The target is a LIM zinc-binding domain-containing protein from Flustrina.

Target sequence: MEHYNCSQCSNPLTGKRYVLRQDQPTCLTCYEDKFANKCEKCEKAIGTDFKDLSYKGRHWHESCFLCWGCQGSLANQQFVAKDNGLYCPDCYDGKFAQRCDTCSNTFKHGMQKFEYNGQKFHNECFTCSECSQPIGNNSFVPKEEGKLVCMTCYNDKFAQKCGKCGEVMVELVSQIVLDTS

Starting minibinder: STKELIRRLEDYFEERYGVGFGMIANEREGPEPPENMTEEDKELFREFRELVYLYYRRRVKEAPQ

All structures and binding outcomes described here were computed, and none was measured.

## Variant 1

The starting design served as the baseline, the best design so far. The p.Glu10Leu/p.Ala63Phe variant replaced a helix glutamate that hydrogen-bonded to the backbone of target Lys56, and a strand alanine nestled against target Tyr4, Leu13, Thr14 and Tyr18. The pair appeared to impair predicted binding severely. No reliable complex emerged. Phenylalanine may have been too large for the alanine's niche, although the substitutions were not tested separately.

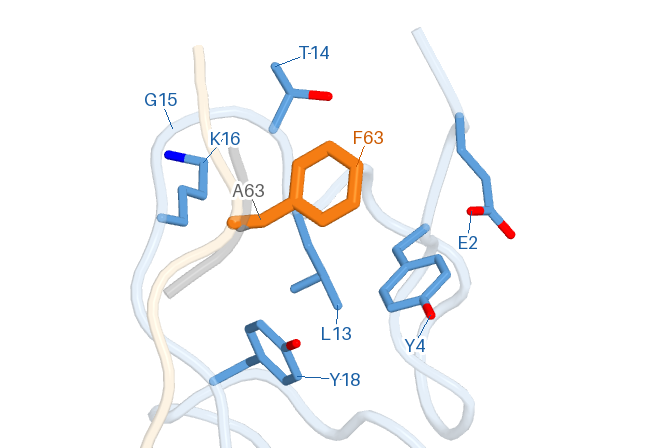
Binder p.Ala63Phe near target Tyr4, Leu13, Thr14 and Tyr18, with the old side chain gray, the new one orange and target residues blue. The close-ups each come from a single predicted structure, whose polar contacts are dashed; the text follows the consensus of the predictions, so the two can differ.

## Variant 2

The p.Arg59Asn substitution changed a loop residue that lay against target Leu20 and hydrogen-bonded to it, backbone to backbone. In the model, this left the binder about as potent as the baseline, which was retained. Asparagine preserved both interactions, suggesting that arginine's length and charge were dispensable.

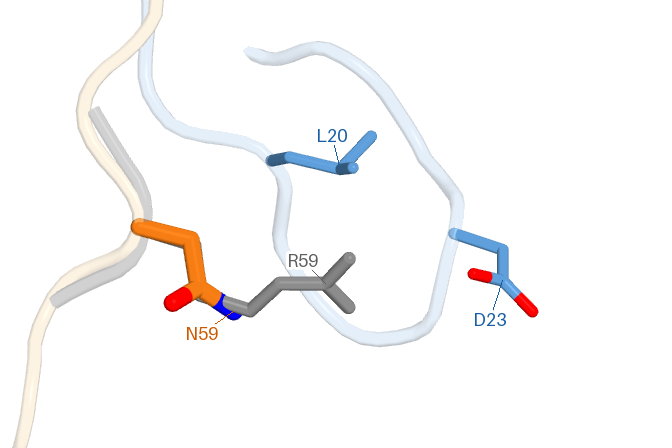
Binder p.Arg59Asn near target Leu20 and Asp23.

## Variant 3

In p.Met23His/p.Tyr56Ser/p.Pro64Leu, the original methionine made a backbone hydrogen bond with target Ser54, the tyrosine touched target His59, and the proline contacted target Tyr4 and Gly15. According to the prediction, this variant bound far worse than the baseline. Its placement was too uncertain to assign contacts or blame any one substitution.

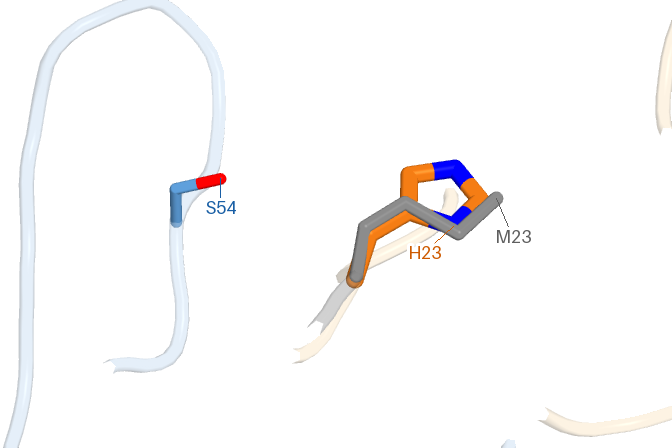
Binder p.Met23His near target Ser54.

## Variant 4

The p.Glu10Trp/p.Lys61Arg variant altered the glutamate beside target Lys56 and a strand lysine resting on target Tyr18 and Leu20. Once these were introduced, predicted binding became neither tighter nor weaker, and the baseline stayed. Binder Trp10 spread across target Ser54, Tyr55 and Lys56, perhaps offsetting its lost hydrogen bond. Binder Arg61 left target Leu20 but kept the backbone pairing with Tyr18.

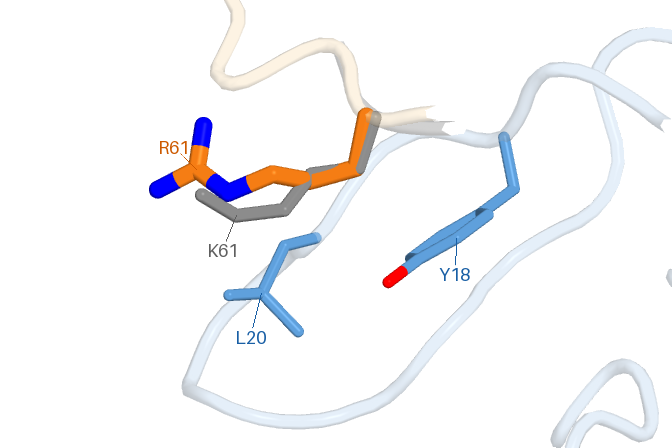
Binder p.Lys61Arg near target Tyr18 and Leu20.

## Variant 5

The p.Glu14Leu/p.Ala63Leu variant replaced the nestled alanine and a glutamate that formed a hydrogen bond with target Tyr55 and a salt bridge with Lys56. Upon these substitutions, the modeled complex formed far less readily, and no dependable arrangement was found. Crowding at binder position 63 was again plausible, as was the loss of glutamate's polar interactions.

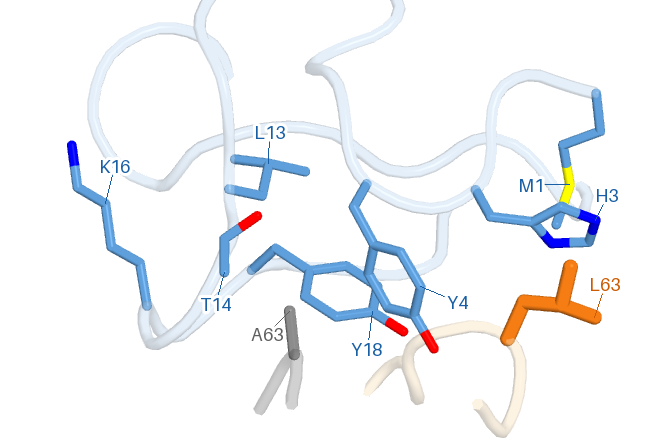
Binder p.Ala63Leu, laid onto the earlier design's pose, near target Tyr4, Leu13, Thr14 and Tyr18.

## Variant 6

The p.Glu10Leu/p.Phe21Asn/p.Lys61Glu variant changed residues touching target Lys56, Gln78 and the Tyr18/Leu20 pair, respectively. The modeled complex suggested much looser binding than the baseline's. Binder Leu10 lost the hydrogen bond, Asn21 only grazed the target, and Glu61 kept target Tyr18 but lost Leu20. Reduced packing and the charge reversal could both have contributed.

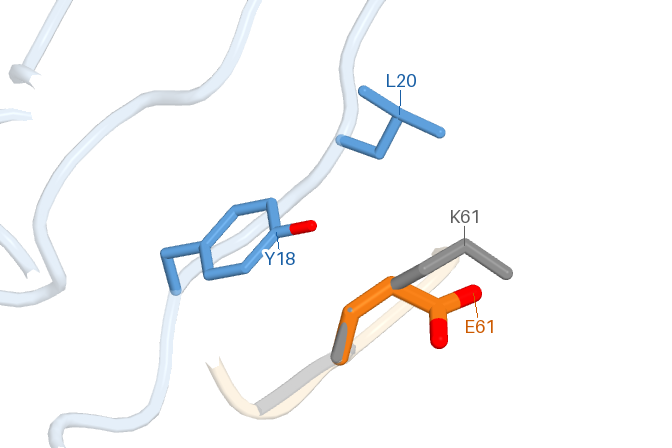
Binder p.Lys61Glu near target Tyr18 and Leu20.

## Variant 7

The p.Val60Glu substitution replaced a strand valine resting on target Thr48. It appeared to have little effect on predicted binding and was not kept. The glutamate formed a salt bridge with target Arg17, but the Thr48 contact disappeared and binder Arg58 rearranged its hydrogen bonds. Gains and losses may have canceled.

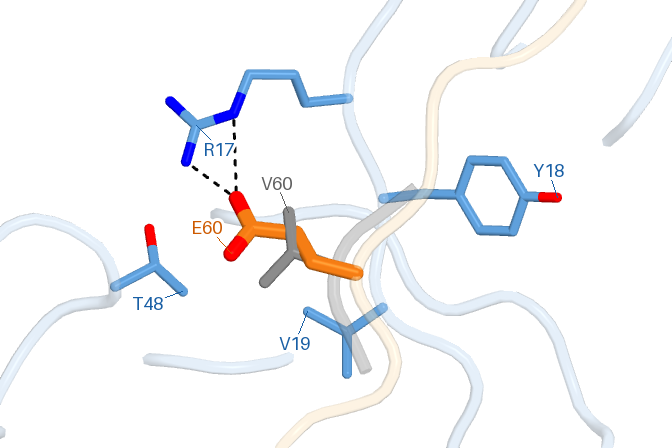
Binder p.Val60Glu near target Arg17 and Thr48.

## Variant 8

The p.Glu10Lys/p.Ala63Gln variant revisited the glutamate beside target Lys56 and the alanine against target Tyr4 and Tyr18. The prediction rendered this binder far less potent than the baseline, with no trustworthy complex. Lysine might have repelled target Lys56, while glutamine was another large replacement for alanine, this time a polar one.

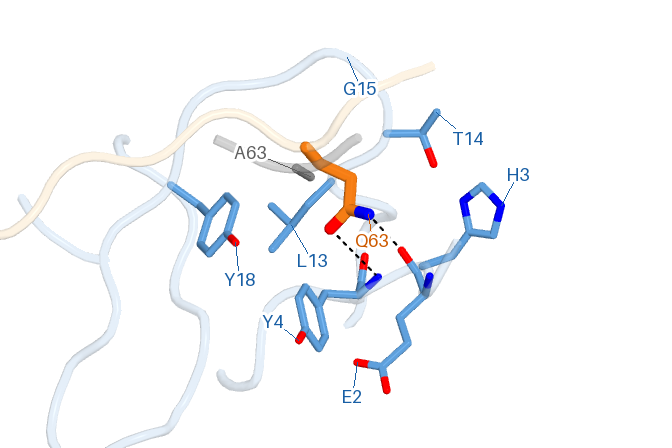
Binder p.Ala63Gln near target Tyr4, Leu13, Thr14 and Tyr18.

## Variant 9

The p.Glu10Gln/p.Glu14Trp variant replaced both the glutamate bonded to the backbone of target Lys56 and the one salt-bridged to its side chain. According to the prediction, it bound worse than the baseline. Binder Gln10 preserved its hydrogen bond, whereas Trp14 left target Tyr55 and Lys56 for Val80 and Ala81. Binder Arg7 and Asn26 also lost contacts, so the new packing may have come at the cost of a wider shift.

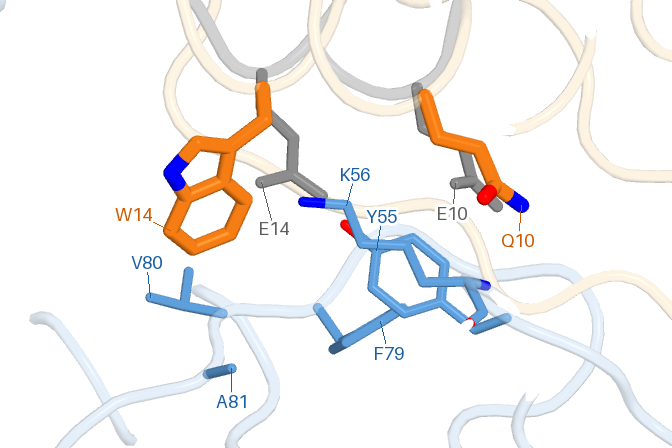
Binder p.Glu10Gln/p.Glu14Trp near target Tyr55, Lys56, Val80 and Ala81.

## Variant 10

The p.Phe21Tyr substitution added a hydroxyl to the loop ring lying on target Gln78. Once it was introduced, predicted binding was essentially unchanged, and the baseline stood. Tyrosine made the same contact, and its hydroxyl apparently found no useful partner.

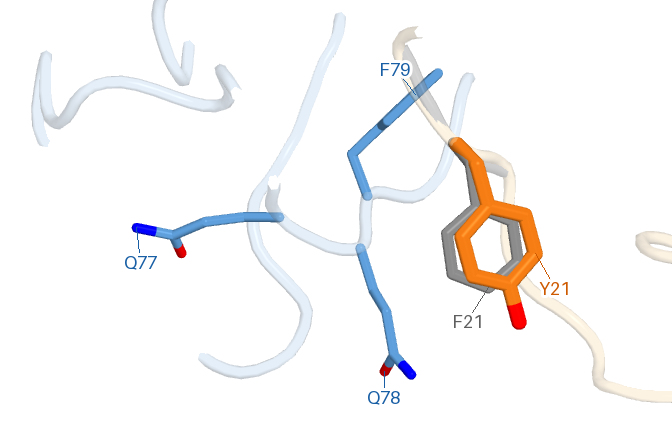
Binder p.Phe21Tyr near target Gln77, Gln78 and Phe79.

## Variant 11

The p.Phe21Leu/p.Glu62Asp/p.Ala63Ser variant changed the ring on target Gln78, a glutamate against target Arg17, and the alanine whose backbone bonded to target Gly15 and Lys16. Upon these substitutions, the complex was predicted to form far less readily. Binder Leu21 made little contact, though Asp62 gained a salt bridge with target Arg17. Binder Ser63 hydrogen-bonded to the backbone of target Leu13 but lost Tyr4 and Gly15. The new polar interactions may have been poor compensation for a close fit.

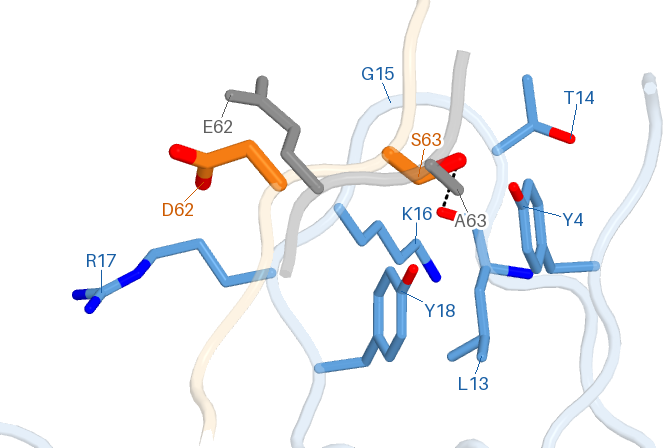
Binder p.Glu62Asp/p.Ala63Ser near target Tyr4, Leu13, Arg17 and Tyr18.

## Variant 12

The p.Glu14Asn/p.Met23Pro/p.Arg59Trp variant replaced residues bonded to target Tyr55 and Lys56, to Ser54, and to Leu20, respectively. The modeled complex suggested no real change in binding, so the baseline remained. Binder Asn14 and Pro23 scarcely reached the target, while Trp59 kept its backbone bond to target Leu20. The contacts did not explain this tolerance, but it suggested that binder Glu14 and Met23 were not essential.

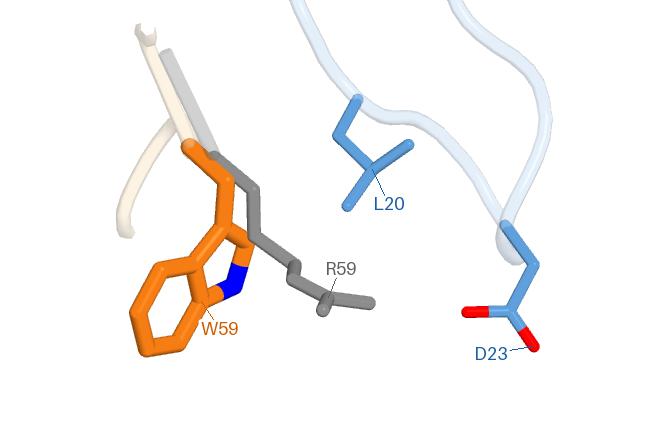
Binder p.Arg59Trp near target Leu20 and Asp23.

## Variant 13

The p.Phe21Trp/p.Lys61Arg variant enlarged the ring on target Gln78 and replaced the lysine on target Tyr18 and Leu20. The pair appeared to improve predicted binding and became the baseline. Both residues kept their partners, and binder Val19 gained contact with target Phe79. Larger side chains may have covered these surfaces better, though neither substitution was tested alone.

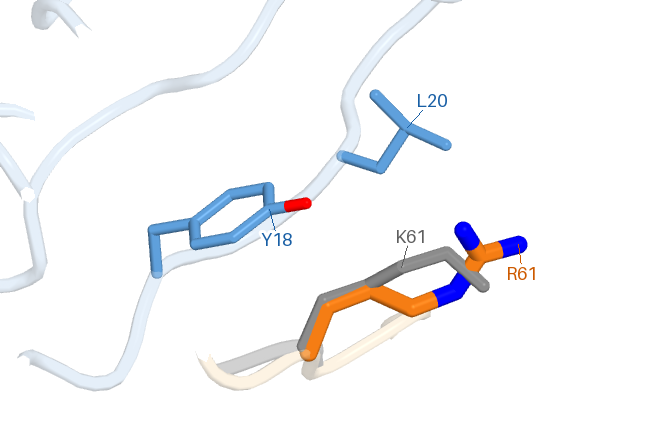
Binder p.Lys61Arg near target Tyr18 and Leu20.

## Variant 14

The p.Trp21His/p.Ile24Val/p.Arg61Lys variant shrank the ring on target Gln78, shortened the isoleucine on target Leu53, and restored lysine beside target Tyr18 and Leu20. In the model, it was about as potent as the new baseline, and it was not adopted. Binder Val24 and Lys61 preserved their contacts, but His21 only brushed the target. Extensive packing at position 21 therefore seemed optional, leaving the preceding gain without a simple explanation.

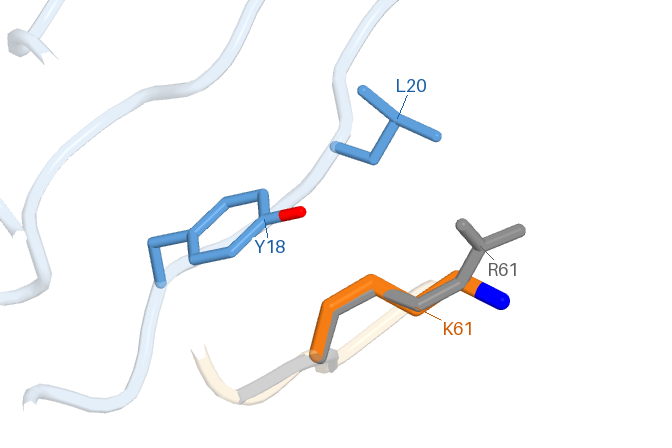
Binder p.Arg61Lys near target Tyr18 and Leu20.

## Variant 15

In p.Asn26His/p.Arg59Ala, the original asparagine hydrogen-bonded to the backbones of target Phe50 and Asp52. The arginine touched target Leu20 and, in this baseline, formed a salt bridge with target Asp23. According to the prediction, the variant bound much like the baseline, which was kept. Binder His26 retained the bond to target Asp52, and Ala59 retained only its backbone bond, again suggesting little need for arginine.

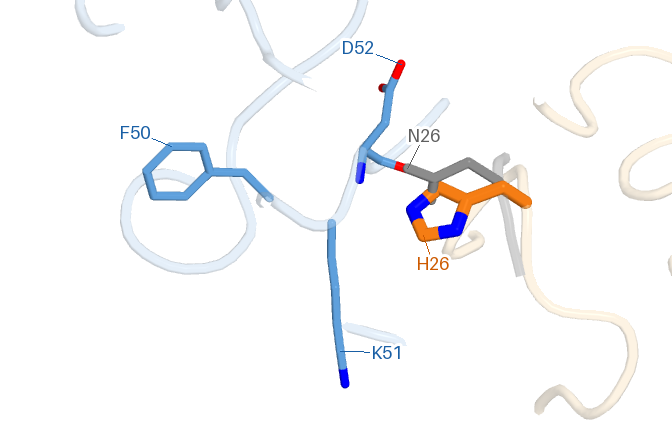
Binder p.Asn26His near target Phe50, Lys51 and Asp52.

## Variant 16

The p.Gly20Lys/p.Arg59Glu variant replaced a loop glycine backbone-bonded to target Phe79 and the arginine beside target Leu20 and Asp23. Once these were introduced, the design became a much weaker binder in the model. Both backbone bonds survived, and binder Lys20 lay against target Tyr55 and Phe79. Losing the salt bridge had been tolerated with alanine, so likelier causes were repulsion between binder Glu59 and target Asp23, or a poor fit for the long, charged lysine.

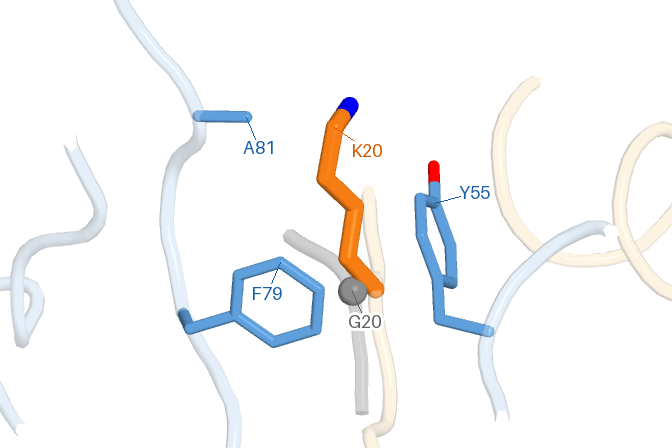
Binder p.Gly20Lys near target Tyr55, Phe79 and Ala81.

## Variant 17

The p.Glu27Tyr substitution replaced a loop glutamate resting on target Lys51. Upon this change, the modeled complex formed more readily, and the variant became the baseline. Tyrosine also rested on Lys51, whose hydrocarbon stem may suit an aromatic face. Binder Arg58 gained a hydrogen bond with target Tyr31 and a salt bridge with Asp52, so part of the benefit may have been indirect.

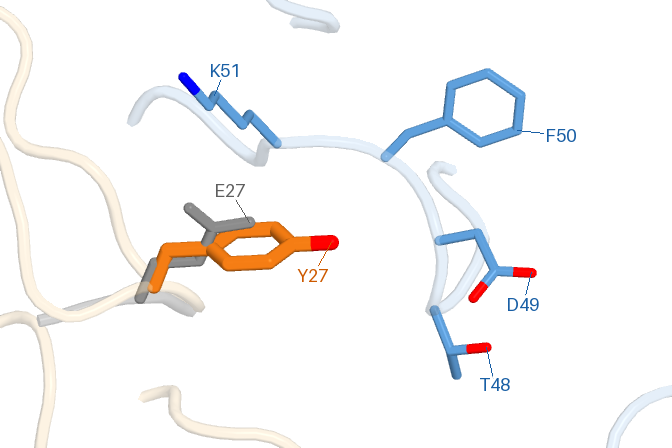
Binder p.Glu27Tyr near target Thr48, Asp49, Phe50 and Lys51.

## Variant 18

The p.Val19Thr/p.Gly20Ala/p.Ile24Pro variant changed the valine on target Gln78 and Phe79, the glycine bonded to Phe79, and the isoleucine on target Leu53. The modeled complex suggested tighter binding than the baseline's, and all three were kept. Binder Thr19 hydrogen-bonded to target Gln78, while Ala20 kept its backbone bond and packed against target Tyr55 and Phe79. Binder Pro24 made little contact but may have stiffened the loop, and Tyr27 now reached target Leu53. The individual contributions could not be separated.

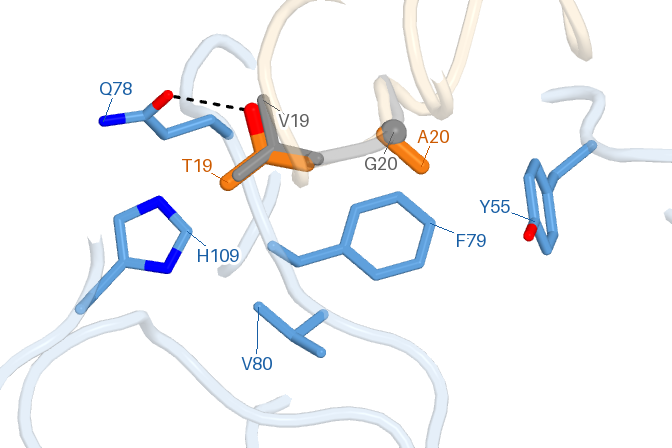
Binder p.Val19Thr/p.Gly20Ala near target Tyr55, Gln78 and Phe79.

## The final design

Variant 18 was the best overall, carrying p.Val19Thr/p.Gly20Ala/p.Phe21Trp/p.Ile24Pro/p.Glu27Tyr/p.Lys61Arg. It was predicted to bind far better than the starting design, with a confidently modeled interface.

Final sequence: STKELIRRLEDYFEERYGTAWGMPANYREGPEPPENMTEEDKELFREFRELVYLYYRRRVREAPQ

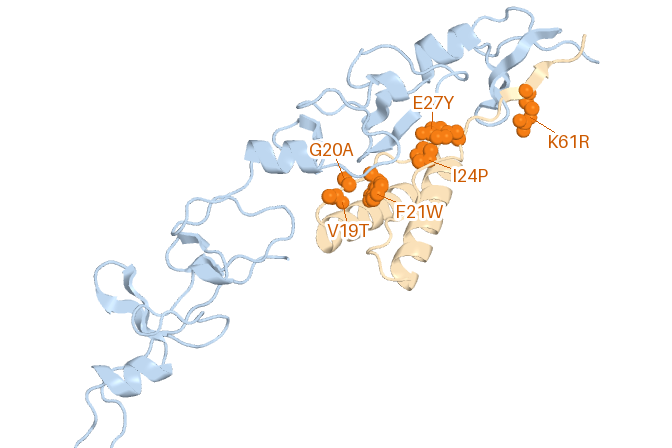
The final complex, with the target pale blue, the binder pale orange and side chains that differ from the start shown as orange spheres.

## What the target wants

The predictions favored preserving backbone pairing along two stretches. Binder residues 59, 61, 63 and 64 ran along target Leu20, Tyr18, Lys16 and Gly15, while binder residues 20, 23 and 25 paired with target Phe79, Ser54 and Asp52.

In the first stretch, they favored alanine at binder position 63, against target Tyr4, Leu13, Thr14 and Tyr18. Every variant replacing it fared far worse, though all carried other substitutions. Position 61 accepted lysine or arginine, and position 59 accepted varied side chains.

In the binder's long loop, the predictions favored a small hydrogen-bonding residue at 19, alanine at 20 and an aromatic ring at 21, facing target Tyr55, Gln78 and Phe79, together with proline at 24. Tyrosine at 27, against target Lys51, was the only gain traced to a single substitution. The binder's first helix kept Glu10, Asp11 and Glu14 around target Lys56, although some neutral replacements were tolerated.

On the evidence of combined variants, the predictions argued against enlarging binder position 63, placing acids at 59 or 61, putting lysine at 10 or 20, or putting a bulky hydrophobic residue at 14.